The starting design is a 64-residue, three-helix minibinder set against the YcgL domain-containing protein GP2143_07219 from Gammaproteobacteria. All structures and binding effects described here are computational predictions, not measurements.

Target sequence: MKRICTIYRSPKREGMYLYVDKAEDLSRVPAPLLQTFGKPEHAMVLVLSPDRELARVDVIRVLAEVEEKGFFLQMPPRQDGYNRDLHEKNSKISLR

Starting design: SLSREMVLKARVFFSINLTKKERTLDELVSEFIEMNGLSEKYRGELRRIARREWRKYKREYLGQ

Here is the predicted structure of the unmutated complex.
Amino acid sequence: MKRICTIYRSPKREGMYLYVDKAEDLSRVPAPLLQTFGKPEHAMVLVLSPDRELARVDVIRVLAEVEEKGFFLQMPPRQDGYNRDLHEKNSKISLR
Amino acid sequence: SLSREMVLKARVFFSINLTKKERTLDELVSEFIEMNGLSEKYRGELRRIARREWRKYKREYLGQ
């Protein structure tokens, strides 16, 4: 299964991306979502397929939600490294 | 130097596509250049953007 997707970035939330079918564009995106997301800023068009790896999200899930709902919303990553960031950033071994 | 708009597009592209698996940083930089019809003179700047996004990925995904 392949799908041509448009990807928008949020002007309000760095790391928040909105994937839609290129032909449908934003037509199936709920208005309340756009209030939180802000005015979508066009980033790119990609051809997504099940064998294409995405860095932070499962492409199978993205394709399924775009087909079913008309969009997939990628949230910014969680700050799982909180404890790591406070202590590892002070590490002199890093020397960066 | 790249326009602000193109920098933002590049950040998104590398954020989405840089994994540790199949495609190297240089392959993705070349793809971005081709997609956007960019001059090769921007390759150095794009590599720097991609490395920054790769560091974010390592921090977030690999617990670095």
């Amino acid at each position: 299964m392949k799908r041509i997707c448009t990807i928008y970035r949020s002007p309000k939330r760095e790391g928040m991306y909105l994937y839609v079918d290129k032909a449908e564009d934003l037509s199936r995106v709920p208005a309340p979502l756009l209030q939180t997301f802000g005015k979508p800023e066009h980033a790119m068009v990609l051809v997504l397929s099940p064998d294409r790896e995405l860095a932070r999200v499962d492409v199978i899930r993205v394709l399924a939600e775009v087909e079913e709902k008309g969009f997939f919303l990628q949230m910014p990553p969680r700050q799982d490294g909180y404890n790591r960031d406070l202590h590892e950033k002070n590490s002199k071994i890093s020397l960066r | 130097s790249l326009s602000r708009e193109m920098v933002l597009k590049a950040r998104v592209f590398f954020s989405i596509n840089l994994t540790k698996k199949e495609r190297t940083l240089d392959e993705l930089v070349s793809e971005f250049i081709e997609m956007n019809g960019l001059s090769e003179k921007y390759r150095g700047e794009l590599r720097r953007i991609a490395r920054r996004e790769w560091r974010k990925y390592k921090r977030e995904y690999l617990g670095q």

The binder's first helix lies across the target's strands, with Val12 nestled among target Arg9, Tyr17, Ala43 and Met44. The end of this helix and the following loop meet the target loop spanning Arg52 to Arg56. From the third helix, Tyr57 rests on target Ala55 and Arg56, and Glu60 forms a salt bridge with that arginine.

## Candidate 1: L18K+K21D

In the binder's loop, Leu18 only grazes target Ala55, while Lys21 forms a salt bridge with target Glu53. The substitutions are predicted to stabilize the complex, and this candidate becomes the running best.

Lys18 lies against target Glu53 and Ala55 and makes a backbone-to-backbone hydrogen bond with Glu53. Asp21 has no lasting contact, but binder Lys20 takes over the salt bridge. Binder Met35 also reaches target Leu46, while binder Ile16 and Thr19 lose some packing. A closer fit between the two loops probably outweighs those losses.

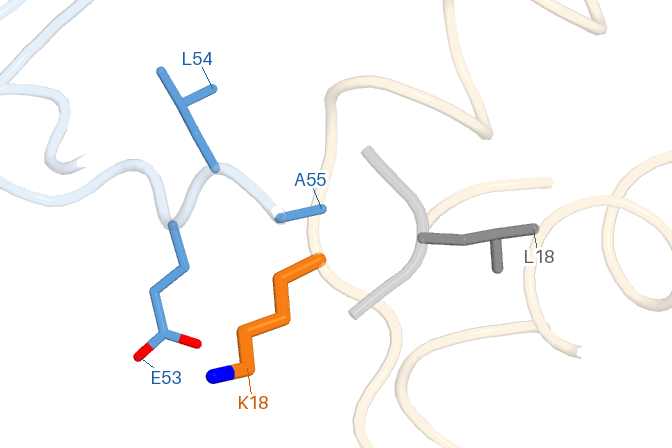
L18K beside target Glu53, Leu54 and Ala55, with the old side chain gray, the new one orange and target residues blue. The close-ups each come from a single predicted structure, whose polar contacts are dashed; only those that persist from model to model count as bonds in the text.

## Candidate 2: K9R+K18M

Lys9 in the first helix rests on target Ala43, and Lys18 holds target Glu53 and Ala55. The prediction is a large destabilization relative to the running best.

Arg9 hydrogen-bonds to the backbone of target Ala43, but Met18 scarcely reaches the target. Both the backbone bond to target Glu53 and binder Lys20's salt bridge disappear, suggesting that a loosened loop is the main cost.

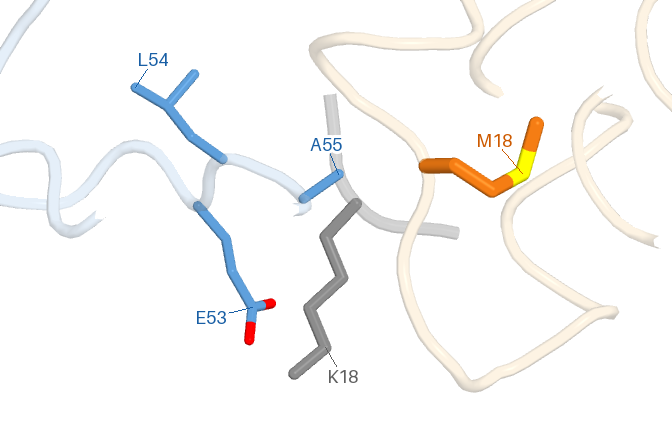
K18M beside target Glu53, Leu54 and Ala55.

## Candidate 3: F13M+D26N

Phe13 in the first helix contacts target Met44 and Leu46, whereas Asp26 in the second has no regular partner. Together the substitutions are predicted to stabilize the complex, and both join L18K+K21D in the running best.

Met13 retains the contact with target Met44, and binder Lys9 gains a hydrogen bond to the backbone of target His42. A flexible methionine may let the helix settle better, although its effect cannot be separated from that of Asn26.

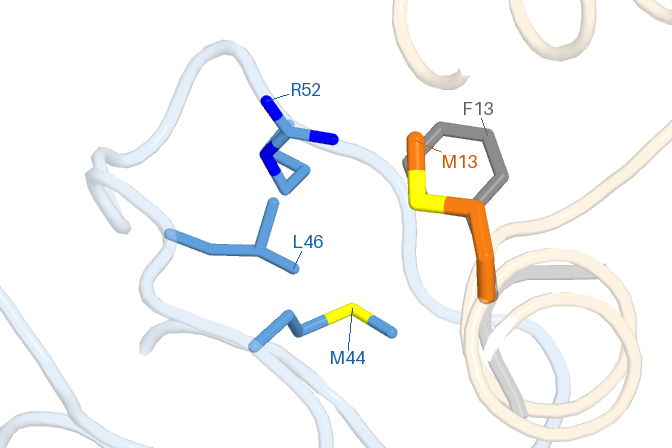
F13M with target Met44, Leu46 and Arg52.

## Candidate 4: L8V+N17S

Leu8 in the first helix leans on target Arg9, and Asn17 in the loop hydrogen-bonds to target Arg52. Shortening both is predicted to destabilize the complex greatly.

Val8 keeps its partner, but Ser17 only brushes the target loop and may be too short to make the bond. Binder Lys9 and Ser15 also lose hydrogen bonds to target His42 and Arg56, respectively.

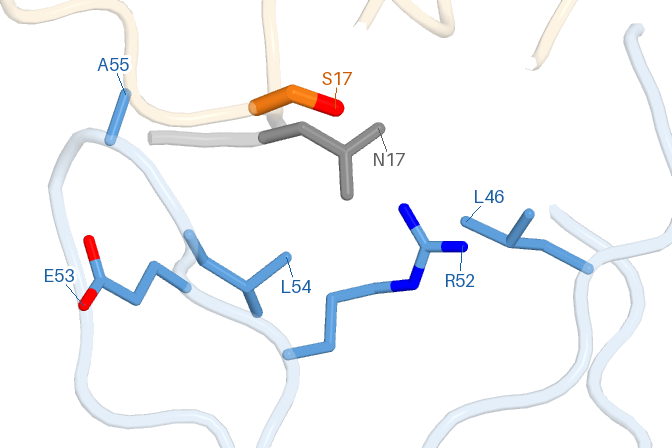
N17S with target Leu46 and Arg52 through Ala55.

## Candidate 5: K9Y+R11G

Lys9 bonds to the backbone of target His42 and Ala43, while nearby Arg11 skims target Glu14 and Tyr17. Strong destabilization is predicted.

No reliable placement of the binder emerges. Tyrosine lacks lysine's flexible, charged hydrogen-bond donor and glycine tends to weaken helices, so either could contribute.

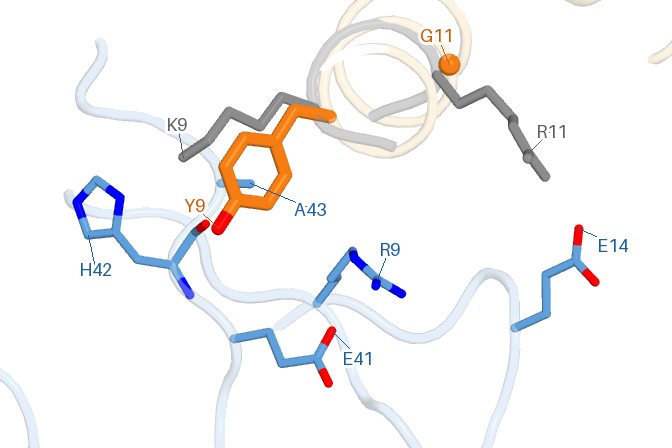
K9Y+R11G overlaid on the earlier design's pose, near target Arg9, Glu14, His42 and Ala43.

## Candidate 6: K18Y+K20N

Both loop lysines engage target Glu53, Lys18 through packing and a backbone bond and Lys20 through a salt bridge. Replacing them is predicted to destabilize the complex severely.

The binding position is too uncertain to assign contacts. Removing two positive charges beside the target's glutamate is a plausible cause.

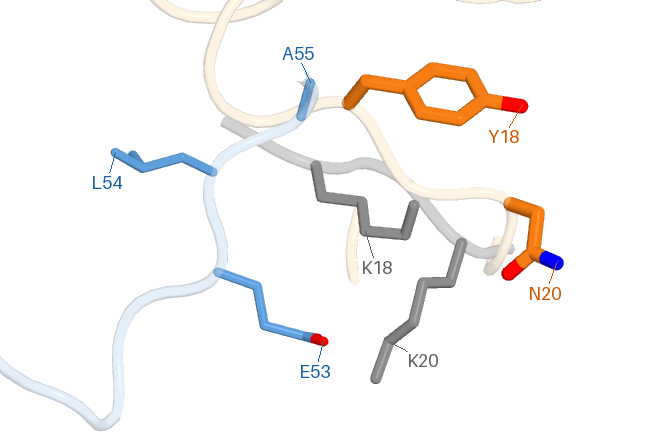
K18Y+K20N overlaid on the earlier design's pose, beside target Glu53, Leu54 and Ala55.

## Candidate 7: N17M+M35I

Asn17 bonds to target Arg52, and Met35 in the second helix covers target Met44 and Leu46. The modelled complex is less stable than that of the running best.

Met17 lies against target Arg52 and Leu54 without the hydrogen bond, while Ile35 hardly reaches Leu46. Extra packing by binder Ile16 and Lys18 apparently fails to compensate.

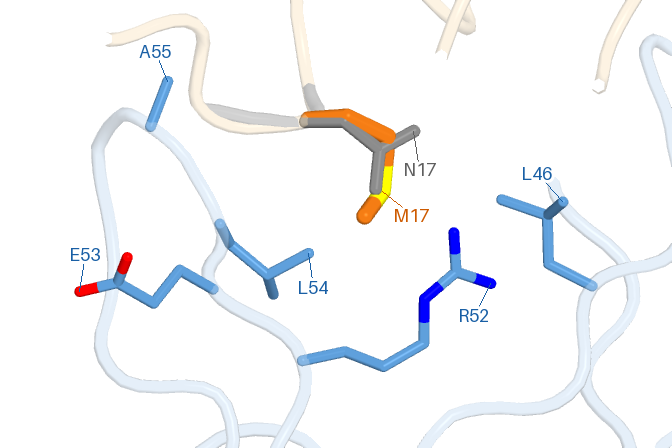
N17M with target Leu46 and Arg52 through Ala55.

## Candidate 8: S15A+N17V

Ser15, near the end of the first helix, touches target Tyr17 and bonds to target Arg56 through both backbone and side chain. Asn17 bonds to target Arg52. This pair of substitutions is predicted to be strongly destabilizing.

Ala15 makes only glancing contacts, and Val17 simply rests against the target's Arg52. The lost hydrogen bonds probably matter more than the packing gained by neighboring binder residues.

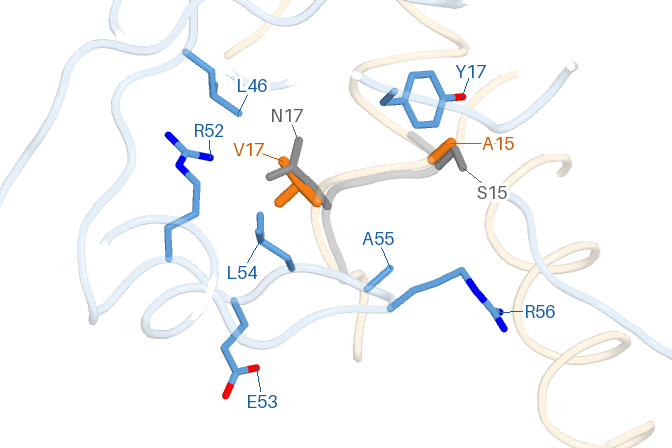
S15A+N17V with target Tyr17, Leu46 and Arg52 through Arg56.

## Candidate 9: L8W+V12Q

Leu8 touches target Arg9, and Val12, a helical turn away, sits among target Arg9, Tyr17, Ala43 and Met44. Predicted stability falls sharply.

The model gives no dependable arrangement. Polar glutamine may suit the largely nonpolar site poorly, and tryptophan may crowd its edge.

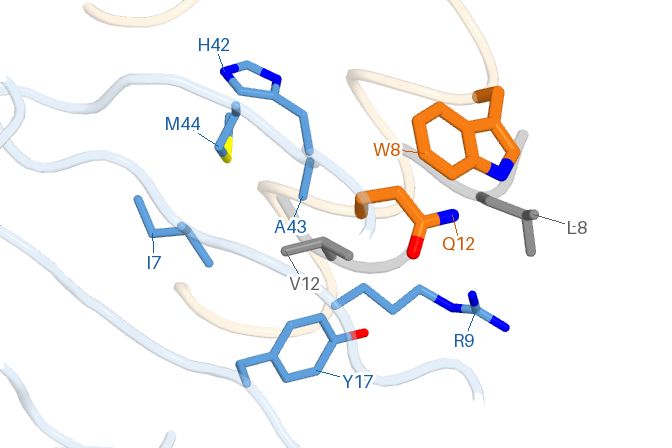
L8W+V12Q with target Arg9, Tyr17, Ala43 and Met44.

## Candidate 10: M13S+K18P

Met13 contacts target Met44, while Lys18 pairs its backbone with that of target Glu53. The substitutions are predicted to destabilize the complex by a wide margin.

New contacts cannot be assigned with confidence. Proline has no backbone NH and may distort the loop, and serine offers little nonpolar surface to the target's methionine.

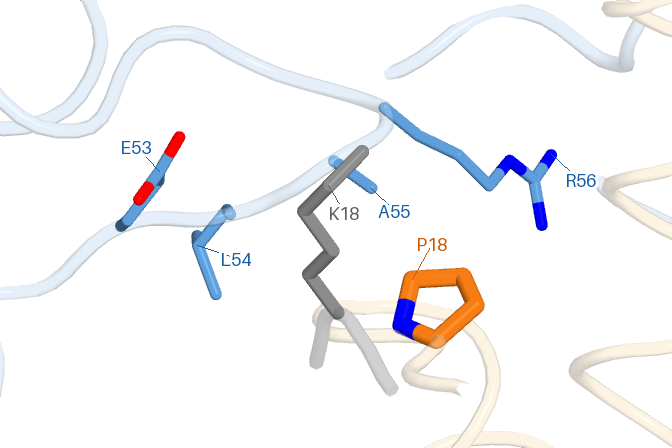
K18P beside target Glu53 through Arg56.

## Candidate 11: S15W+R59T

Ser15 lies against target Tyr17 and bonds to Arg56, whereas Arg59 in the third helix has no persistent contact. A much less stable complex is predicted.

The binder's placement is unresolved. Tryptophan probably fits badly where a small hydroxyl group met the target's arginine.

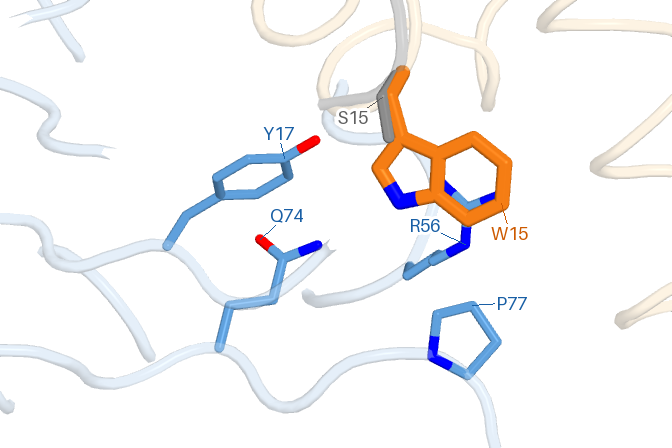
S15W overlaid on the earlier design's pose, among target Tyr17, Arg56, Gln74 and Pro77.

## Candidate 12: L8Y+S15Y

Leu8 contacts target Arg9, and Ser15 contacts target Tyr17 and Arg56. Tyrosine at both positions is predicted to destabilize the complex greatly.

Both rings keep those partners, but position 15 loses its side-chain hydrogen bond. Binder Lys9 loses contacts and Val12 parts from target Arg9, suggesting that the added bulk displaces the helix.

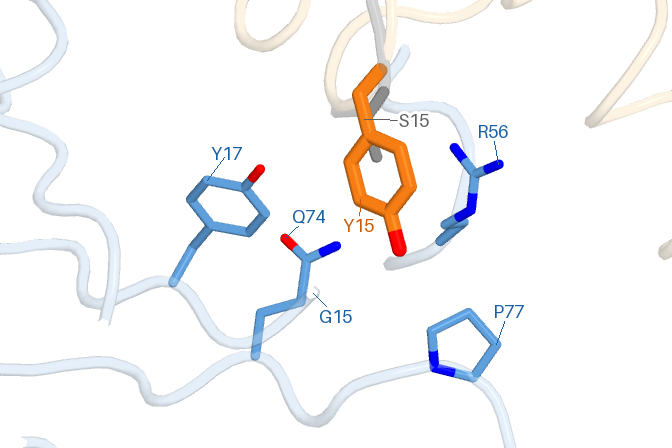
S15Y among target Tyr17, Arg56, Gln74 and Pro77.

## Candidate 13: K18V+G63Q

Lys18 engages target Glu53 and Ala55, while Gly63, near the binder's C terminus, has no consistent partner. The computed effect is a large destabilization.

Val18 bonds to the backbone of target Ala55 instead of Glu53 and lacks the lysine's packing, and Gln63 stays unengaged. Binder Lys9 and Val12 lose contacts too, so a shift in the loop may spread to the helix.

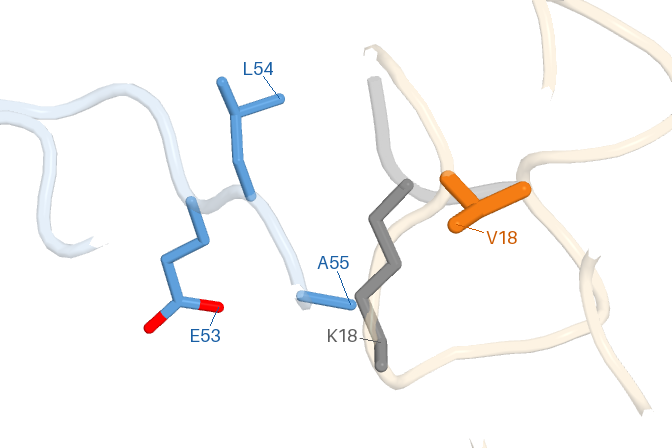
K18V beside target Glu53, Leu54 and Ala55.

## Candidate 14: V12I+L62I

Val12 is surrounded by target Arg9, Tyr17, Ala43 and Met44, whereas Leu62 in the third helix makes no sustained contact. The pair is predicted to destabilize the complex severely.

No trustworthy bound structure results. The site around binder position 12 may be too tight for even one more carbon, though L62I is not tested separately.

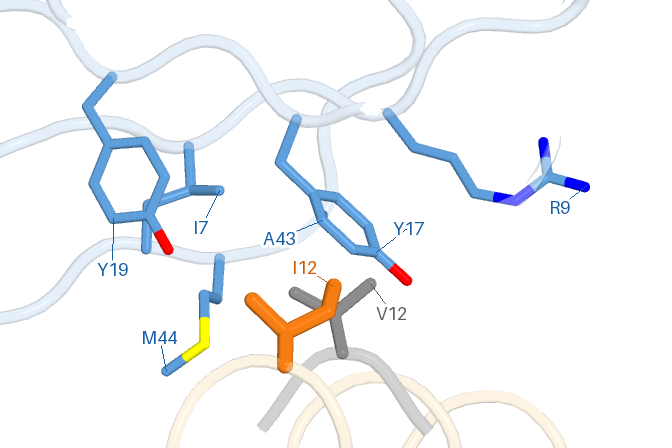
V12I among target Ile7, Arg9, Tyr17, Tyr19, Ala43 and Met44.

## Candidate 15: S15A+G63N

Ser15 touches target Tyr17 and bonds to Arg56, while Gly63 has no fixed partner. The candidate is predicted to form a far less stable complex than the running best.

Ala15 keeps only the backbone bond, Asn63 adds no contact, and binder Leu8, Lys9 and Met35 each lose an interaction. The missing hydroxyl is the likeliest cause, in keeping with candidate 8.

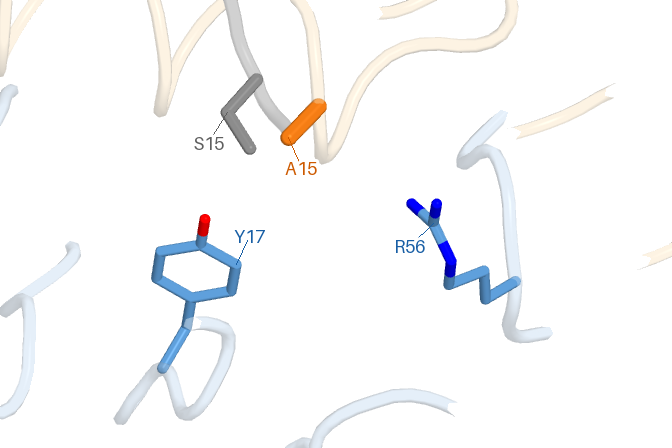
S15A with target Tyr17 and Arg56.

## Candidate 16: K9I+G63V

Lys9 bonds to the backbone of target His42 and Ala43, and Gly63 does not regularly meet the target. A steep loss of stability is predicted.

The docking is uncertain. Isoleucine's side chain cannot donate hydrogen bonds to the target strand, which may explain the result.

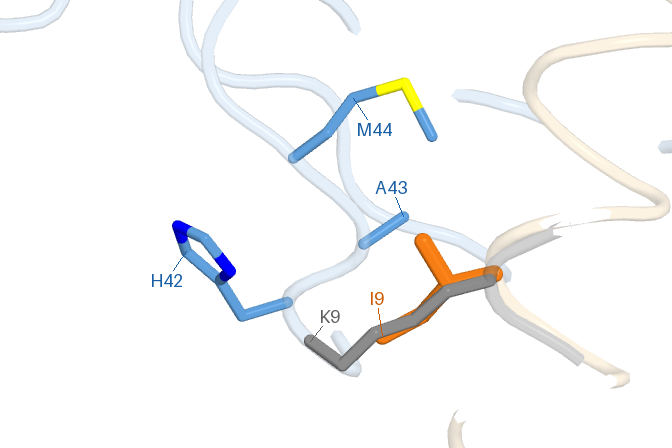
K9I overlaid on the earlier design's pose, beside target His42, Ala43 and Met44.

## Candidate 17: K18R+R59Y

Lys18 lies along target Glu53 and Ala55, while Arg59 lacks a lasting contact. These substitutions are predicted to destabilize the complex.

Arg18 preserves the charge, packing and backbone bond and also reaches target Leu54, while Tyr59 grazes target Ile93. Apart from binder Lys9 losing its bond to target His42, the contacts offer little explanation.

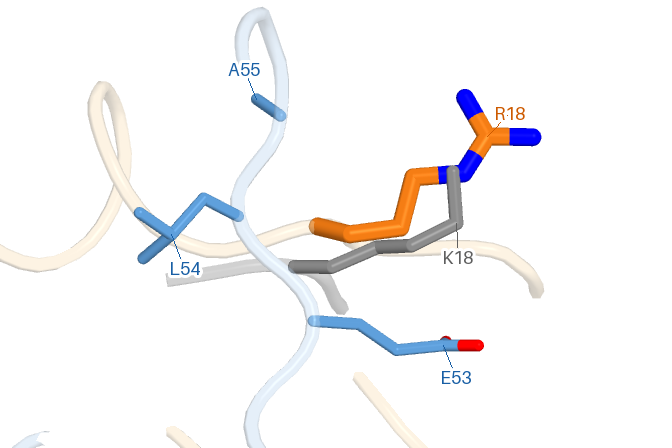
K18R beside target Glu53, Leu54 and Ala55.

## Candidate 18: K18Y+E60Q

Lys18 holds target Glu53 and Ala55, and Glu60 forms a salt bridge with target Arg56 while touching Pro77. The prediction is strong destabilization.

The binder cannot be placed reliably. Each substitution removes a charge complementary to the target loop, so both may contribute.

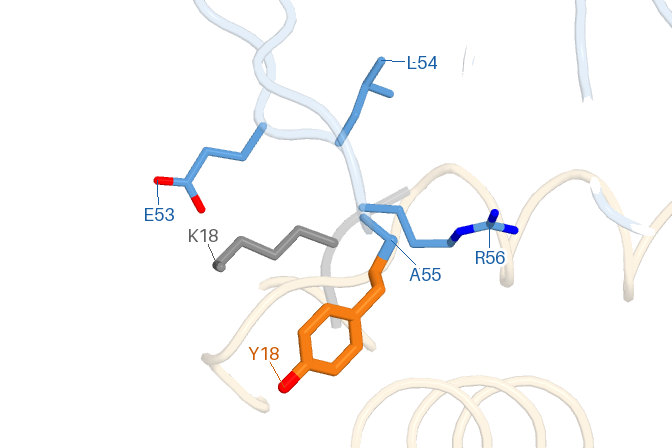
K18Y beside target Glu53 through Arg56.

## The resulting design and the target's preferences

The best design overall is candidate 3, carrying F13M+L18K+K21D+D26N. It is predicted to form a much more stable complex than the starting design, with a confidently modelled interface.

Final design: SLSREMVLKARVMFSINKTKDERTLNELVSEFIEMNGLSEKYRGELRRIARREWRKYKREYLGQ

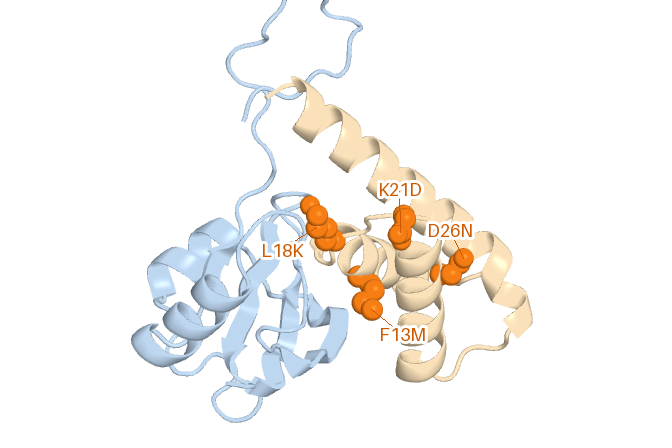
The whole final complex, with the target pale blue, the binder pale orange and side chains that differ from the start as orange spheres.

Because substitutions come in pairs, preferences at single positions remain inferences. Against the target's strands, the predictions favor a compact valine at binder position 12, flanked by nonpolar Leu8, Met13, Ile16 and Met35. They also favor Lys9, which reaches the backbone of target His42 and Ala43.

Along the target loop, they favor hydrogen bonds and complementary charges. Binder Ser15 offers a small hydroxyl to target Arg56, and binder Asn17 offers an amide to target Arg52. Binder Ile16 and Lys18 pair with the backbones of target Ala55 and Glu53, with lysine faring best of the residues tried at position 18. Binder Lys20, Glu31 and Glu60 form salt bridges with target Glu53, Arg52 and Arg56, respectively, and binder Tyr57 covers target Ala55 and Arg56.

The predictions disfavor enlarging binder positions 12 or 15, trading the hydrogen-bonding side chains at 9, 15 or 17 for nonpolar ones, and removing positive charge from the loop that faces target Glu53.